A tryptophan on a surface loop of Protein HRI1, from Sordariomycetes, is the landmark of this binding site. Our starting nanobody surrounds it with side chains from two binding loops, CDR2 and CDR3.

Target: MGSISIRRYIRWPPGPPQEPTSTIVLTSPARRFVDLRILDPTPAEAAAATVLLPTTRLDWAIAGTSESWTRTTEAGDNSDMFPQPGGTETLEKGRMVNPATGREADYEELWADEEPTAIPLLPGGGNGGGTGGSRCVVLRLDDPGRGARGLVVLLGRYCQGLIRVGEGLGVERWQWREEEGWGAAARIGTVPVPCEQIIGRLSELLEVGKELREGVNVWEVVEHA

Starting nanobody: EVQLVESGGRLVRTGGSLRLSCAASGYTSSNAIVGWFRQAPGKEREVVAAIIAGGRYTWYADSVKGRFTISRDNAKNTVYLQMNSLKPEDTAVYYCARTKSILFLGVGEDEYDYWGQGTQVTVSS

In silico complex, binder last:
Amino acid sequence: MGSISIRRYIRWPPGPPQEPTSTIVLTSPARRFVDLRILDPTPAEAAAATVLLPTTRLDWAIAGTSESWTRTTEAGDNSDMFPQPGGTETLEKGRMVNPATGREADYEELWADEEPTAIPLLPGGGNGGGTGGSRCVVLRLDDPGRGARGLVVLLGRYCQGLIRVGEGLGVERWQWREEEGWGAAARIGTVPVPCEQIIGRLSELLEVGKELREGVNVWEVVEHA
Amino acid sequence: EVQLVESGGRLVRTGGSLRLSCAASGYTSSNAIVGWFRQAPGKEREVVAAIIAGGRYTWYADSVKGRFTISRDNAKNTVYLQMNSLKPEDTAVYYCARTKSILFLGVGEDEYDYWGQGTQVTVSS
Repeated sequence: MGSISIRRYIRWPPGPPQEPTSTIVLTSPARRFVDLRILDPTPAEAAAATVLLPTTRLDWAIAGTSESWTRTTEAGDNSDMFPQPGGTETLEKGRMVNPATGREADYEELWADEEPTAIPLLPGGGNGGGTGGSRCVVLRLDDPGRGARGLVVLLGRYCQGLIRVGEGLGVERWQWREEEGWGAAARIGTVPVPCEQIIGRLSELLEVGKELREGVNVWEVVEHA
Repeated sequence: EVQLVESGGRLVRTGGSLRLSCAASGYTSSNAIVGWFRQAPGKEREVVAAIIAGGRYTWYADSVKGRFTISRDNAKNTVYLQMNSLKPEDTAVYYCARTKSILFLGVGEDEYDYWGQGTQVTVSS
């Protein structure tokens, strides 16, 4: 099915809950994921009214396949996961390095769990009628000769991608909004991530092995559901 | 610049236990992966276990799951590999490696920017 996880807060006991980021994790049915944690813009950045943010707004960005990776604490403990009343949230407790202090500490994170829907159709410029049931498409870039790697997960009403080419970085988040359709929510770095192209050409990408060219980068569909 | 020094490799008997250490010097960030790799004679170097700085995520190769545990000591800026129930096929030079930053949660050696010199582990029958 895949999963969409949105962090509501992090808390470093005994301190209060805080959410200094917009944190969304997209996980495909085959457990490919993009975890983007983007710090809130500064007041000056917010006043600029742009989706392009400096790299200092990137708190955390990880992509990969989670099949063999396990969330745990030092000494082998797994984080404790506590489903909450109402069935749509999960409380996570564990220990990790607090980036504000540089020291290990107990933490709590509250996650909202959103059920992925079919990928929304775009009026007049979107998918054809044969794509209305698709829930997920994942594209991968793997070009070791250029030091290039990338992953884009399109899942329900979200699309998030991460690319690295040598020392260069690119991150994008796109969201569907009922009144506006698909729009960019955040863009960080200088290396293009093809979220817009994937969304706009979705009907051409509904089969594993299909390719999308973005400049010199060739992205391959590795998952469709 | 980050430098990595492995220690703790030695000769042990089958079924024995051993703990390897990877001490890092220089600035390191919590947003990095530290991995243990091994290379047996005549074989390609392979990843054995990996941990994200801060201990939030771990990874283990199937051949060592349940026997090996990766962990971290923040006060010493050191990552450990606890190896239990050792077998002759665990004989190898063990390398510690670290990424500059976390962008892809991969286990291939091309993800890692800094490497130690290696420490020999020999498991006798």

Every interface here is modelled, and every binding effect is predicted from those models rather than measured. Each step makes swaps in the template, the best nanobody so far. Numbering is sequential along each chain.

## Step 1: I52V

Q: Is I52V in CDR2 positive, negative or null for predicted affinity?

A: Positive, most likely. Ile52 touches target Ile62, while the shorter valine meets target Trp60, perhaps an easier fit. This becomes the template.

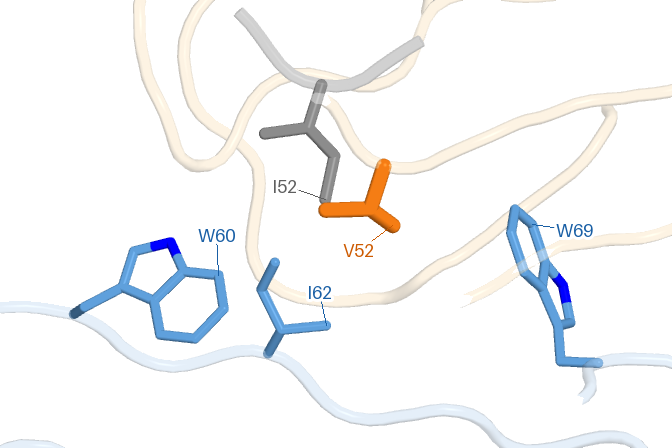
I52V near target Trp60, Ile62 and Trp69, with the old side chain gray, the new orange and target residues blue. In every panel, a dashed line is a polar contact in that particular model; the text follows the consensus of the predictions, so the two can differ.

## Step 2: W59D and F104A

Q: Where does W59D in CDR2 with F104A in CDR3 land relative to the template?

A: Below it, by prediction. Asp59 keeps the tryptophan's neighbours, but Ala104 leaves the target patch around Arg149 and Leu162. The nanobody shifts, and its Leu105 loses target Phe33 and Ile62. Removing either ring could be responsible.

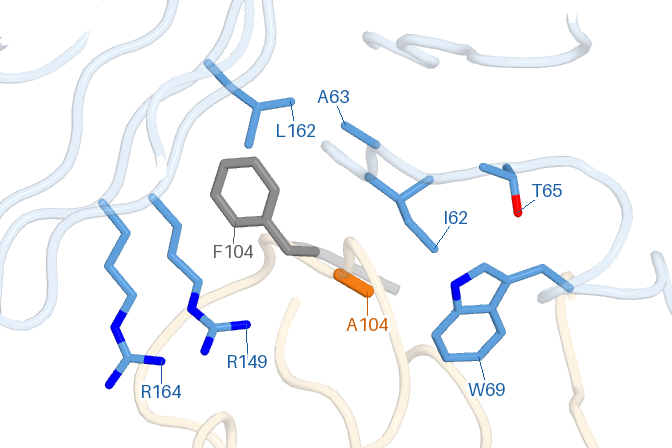
F104A among target Ala63, Trp69, Arg149 and Leu162.

## Step 3: V107I and E111D

Q: True or false: V107I with E111D in CDR3 costs some binding.

A: False; predicted binding is retained. Val107's contact with target Trp69 and Glu111's salt bridge to target Arg149 both lapse, suggesting neither is essential. The template stays.

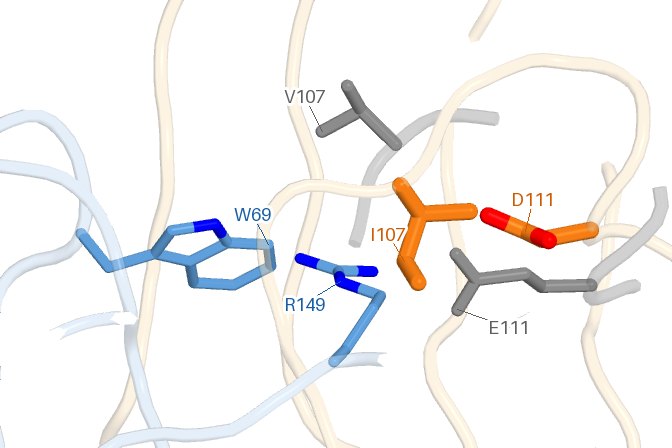
V107I and E111D beside target Trp69 and Arg149.

## Step 4: F104L and E111W

Q: Would F104L with E111W bind less well than the template?

A: No, it is expected to bind about as well. Leu104 retains part of the phenylalanine's patch, and Trp111 lies against target Arg149 and Arg164, possibly offsetting the lost salt bridge. Neither swap is kept.

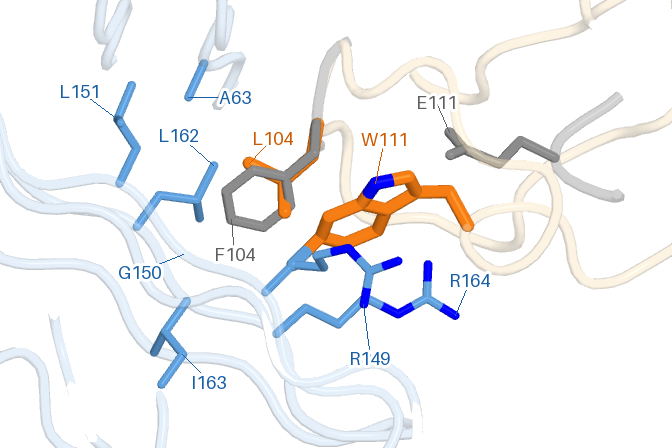
F104L and E111W near target Arg149, Leu162 and Arg164.

## Step 5: N31V and A50L

Q: What is the verdict on N31V in CDR1 with A50L in CDR2?

A: Unfavourable; predicted binding goes down. Val31 rests on target Trp60, which Asn31 only grazes, and Leu50 meets target Trp69 as alanine does. These contacts don't explain the drop.

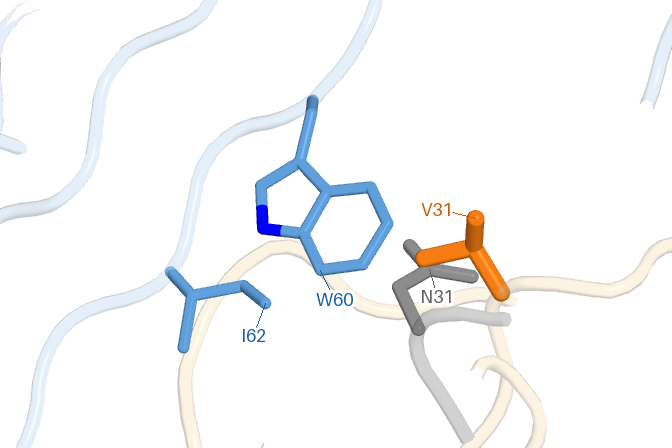
N31V beside target Trp60 and Ile62.

## Step 6: T58N

Q: If T58N in CDR2 is the only difference, does binding remain the same?

A: Yes, about the same in the model. Asparagine trades contact with target Thr72 for another hydrogen bond to target Thr70. The backbone bond to Thr70 survives and may matter more than the side chain. Thr58 stays.

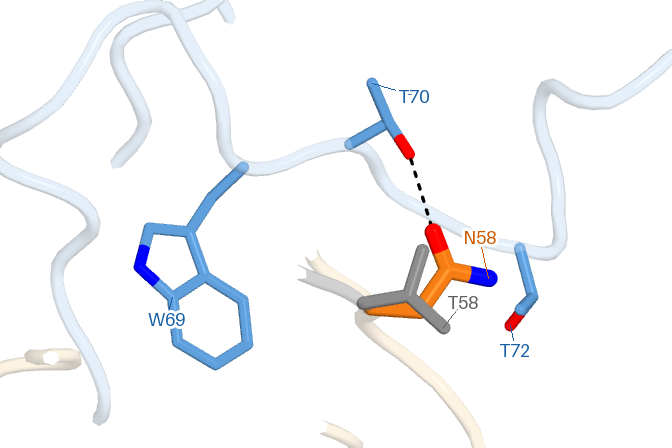
T58N alongside target Thr70 and Thr72.

## Step 7: L105Q

Q: Is L105Q in CDR3 positive, negative or null for predicted affinity?

A: Negative, most likely. Glutamine keeps the backbone bond to target Ala63 and hydrogen-bonds to target Trp69, but loses target Phe33 and Ile62. A polar amide probably suits those oily side chains less than leucine does.

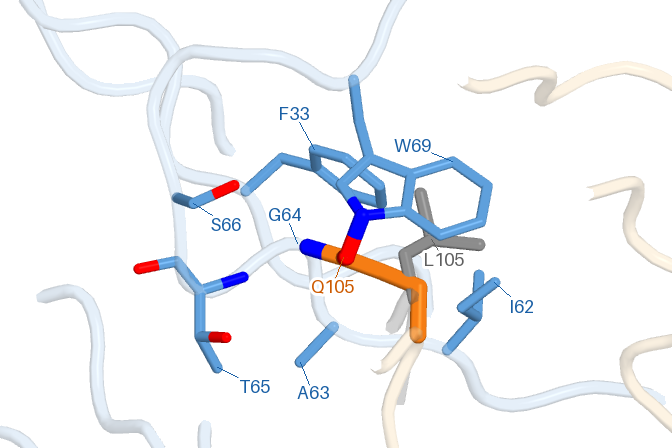
L105Q among target Phe33, Ile62, Ala63 and Trp69.

## Step 8: N31L and L105M

Q: Where does N31L with L105M land against the template?

A: Below it, as computed. Leu31 reaches target Trp60, while Met105, though nonpolar, also loses target Phe33 and Ile62. Leucine's branched shape may matter at 105, but either swap could cause the decline.

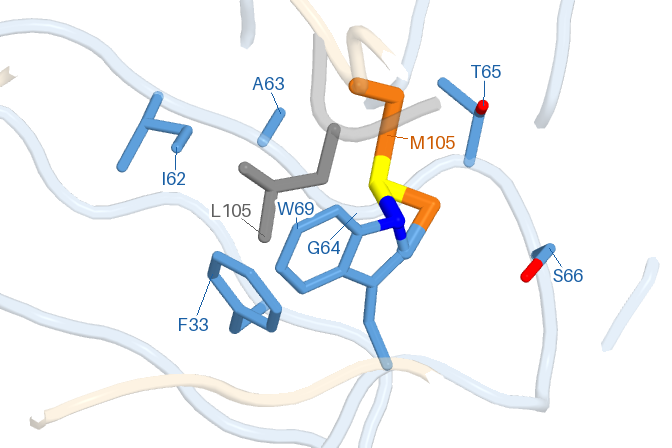
L105M near target Phe33, Ile62 and Trp69.

## Step 9: F104E and G106R

Q: True or false: F104E with G106R in CDR3 costs some binding.

A: True, predicted binding is lost. Glu104 holds only a backbone bond to target Ala63, and Arg106 finds no lasting partner. As in step 2, the nanobody moves and its Leu105 leaves target Phe33 and Ile62, suggesting that hydrophobic bulk at 104 helps seat the loop.

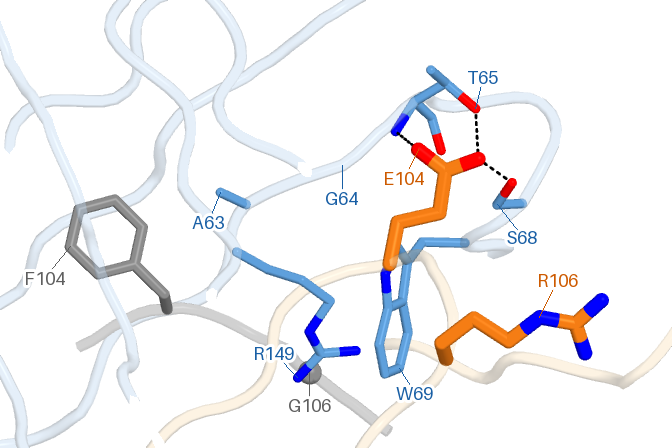
F104E and G106R near target Ala63, Trp69 and Arg149, with the old binder overlaid on the new pose.

## Step 10: Y57W and T58I

Q: Would Y57W with T58I in CDR2 bind less well?

A: No, modelled binding is about level. Trp57 stays against target Trp69 and Arg71 and adds Thr70, but gives up target Phe33 and the hydrogen bond to Asp35. Ile58 preserves the backbone bond to target Thr70. The template is unchanged.

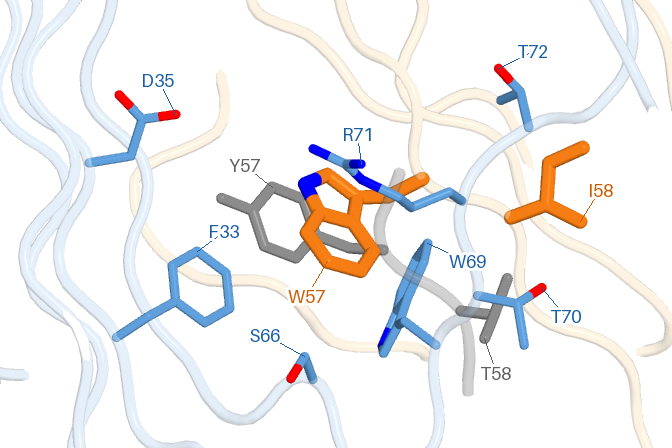
Y57W and T58I near target Asp35, Trp69, Thr70 and Arg71.

## Step 11: I33L and A53P

Q: What is the verdict on I33L in CDR1 with A53P in CDR2?

A: Favourable; predicted binding rises sharply. Leu33 maintains contact with target Trp69, and Pro53 settles against target Trp60, where alanine has no stable contact. The nanobody repositions, its Asn31 hydrogen-bonding to target Asp59 and its Val52 reaching target Trp69. Proline stiffens loops and sits well on aromatic rings, which may help, though the credit cannot be divided. Both swaps enter the template.

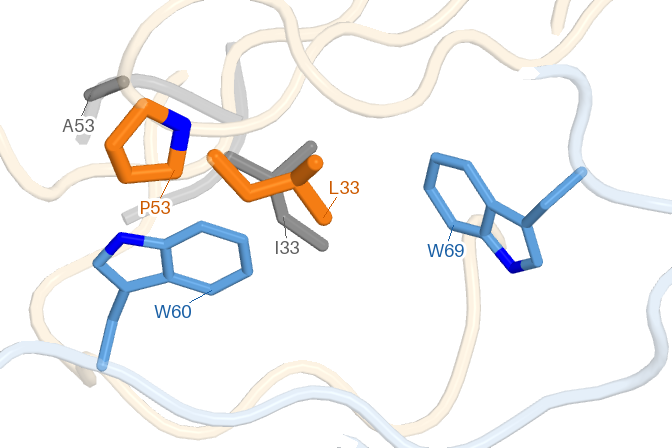
I33L and A53P by target Trp60 and Trp69, with the old binder overlaid on the new pose.

## Step 12: Y57F and D110E

Q: If Y57F and the CDR3 swap D110E are the only differences, does binding remain the same?

A: No, it is predicted to fall steeply. Lacking the hydroxyl, Phe57 loses the bond to target Asp35, along with contacts to target Phe33, Trp60 and Ile62. Glu110 merely brushes target Arg149, replacing an unengaged aspartate. Step 10 tolerates losing the Asp35 bond, so tyrosine may matter more in the new pose, or Glu110 may share the blame.

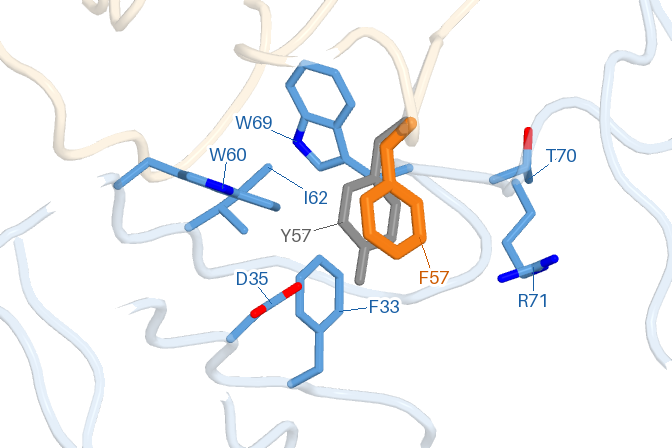
Y57F among target Phe33, Asp35, Trp60 and Ile62.

## Step 13: P53T and I102F

Q: Is P53T with the CDR3 swap I102F positive, negative or null for predicted affinity?

A: Strongly negative, most likely. Phe102 keeps isoleucine's contacts with target Leu58, Trp60 and Ala61, whereas Thr53 lets go of Trp60. That points toward the missing proline, although the bulkier Phe102 may contribute.

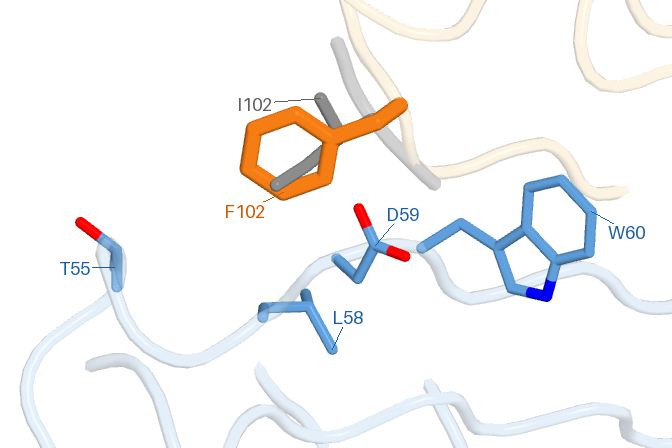
I102F beside target Leu58 and Trp60.

## Step 14: L103A and D110S

Q: Where does L103A with D110S in CDR3 land relative to the template?

A: Above it, by prediction. Ala103 keeps target Leu162 and Leu169 and exchanges Val171 for Arg164, while Ser110 only skims target Arg149. The nanobody's Arg56 gains target Trp60, and its Leu105 gains target Ile163. Smaller side chains may let the loops settle closer. Both swaps carry forward.

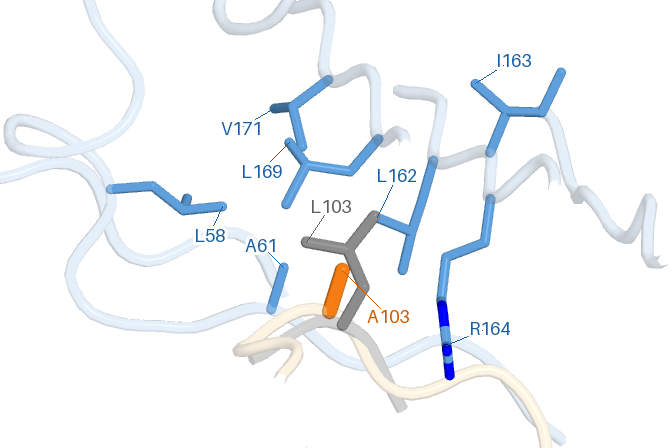
L103A among target Leu162, Arg164, Leu169 and Val171.

## What this target wants

The best design combines I33L, I52V, A53P, L103A and D110S. Its interface is confidently modelled, and it is predicted to bind far better than the start.

Final nanobody: EVQLVESGGRLVRTGGSLRLSCAASGYTSSNALVGWFRQAPGKEREVVAAIVPGGRYTWYADSVKGRFTISRDNAKNTVYLQMNSLKPEDTAVYYCARTKSIAFLGVGESEYDYWGQGTQVTVSS

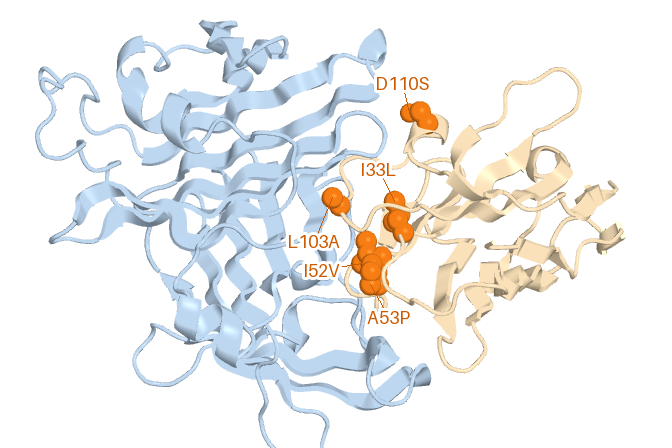
The final complex, with the target pale blue, the nanobody pale orange and side chains that differ from the start as orange spheres.

The predictions favour nonpolar cover for target Trp60 and Trp69, supplied by the nanobody's Leu33, Val52, Pro53 and Tyr57, whose hydroxyl also reaches target Asp35. In CDR3, they favour a small residue at 103, a large hydrophobic one at 104 and leucine at 105. In the final pose, Phe104 faces target Trp60 and Ile62, while Leu105 takes over the target's Arg149 and Leu162 patch.

Around this core, the nanobody's Asn31 hydrogen-bonds to target Asp59, and its Arg56, never varied, pairs with target Glu92 and Glu109. Nanobody positions 58, 107 and 111 tolerate the swaps tried.

The clearest thing to avoid is glutamine at 105. On evidence from paired swaps only, the predictions also disfavour alanine or glutamate at 104, methionine at 105, hydrophobic replacements for Asn31, and giving up Pro53 or the Tyr57 hydroxyl.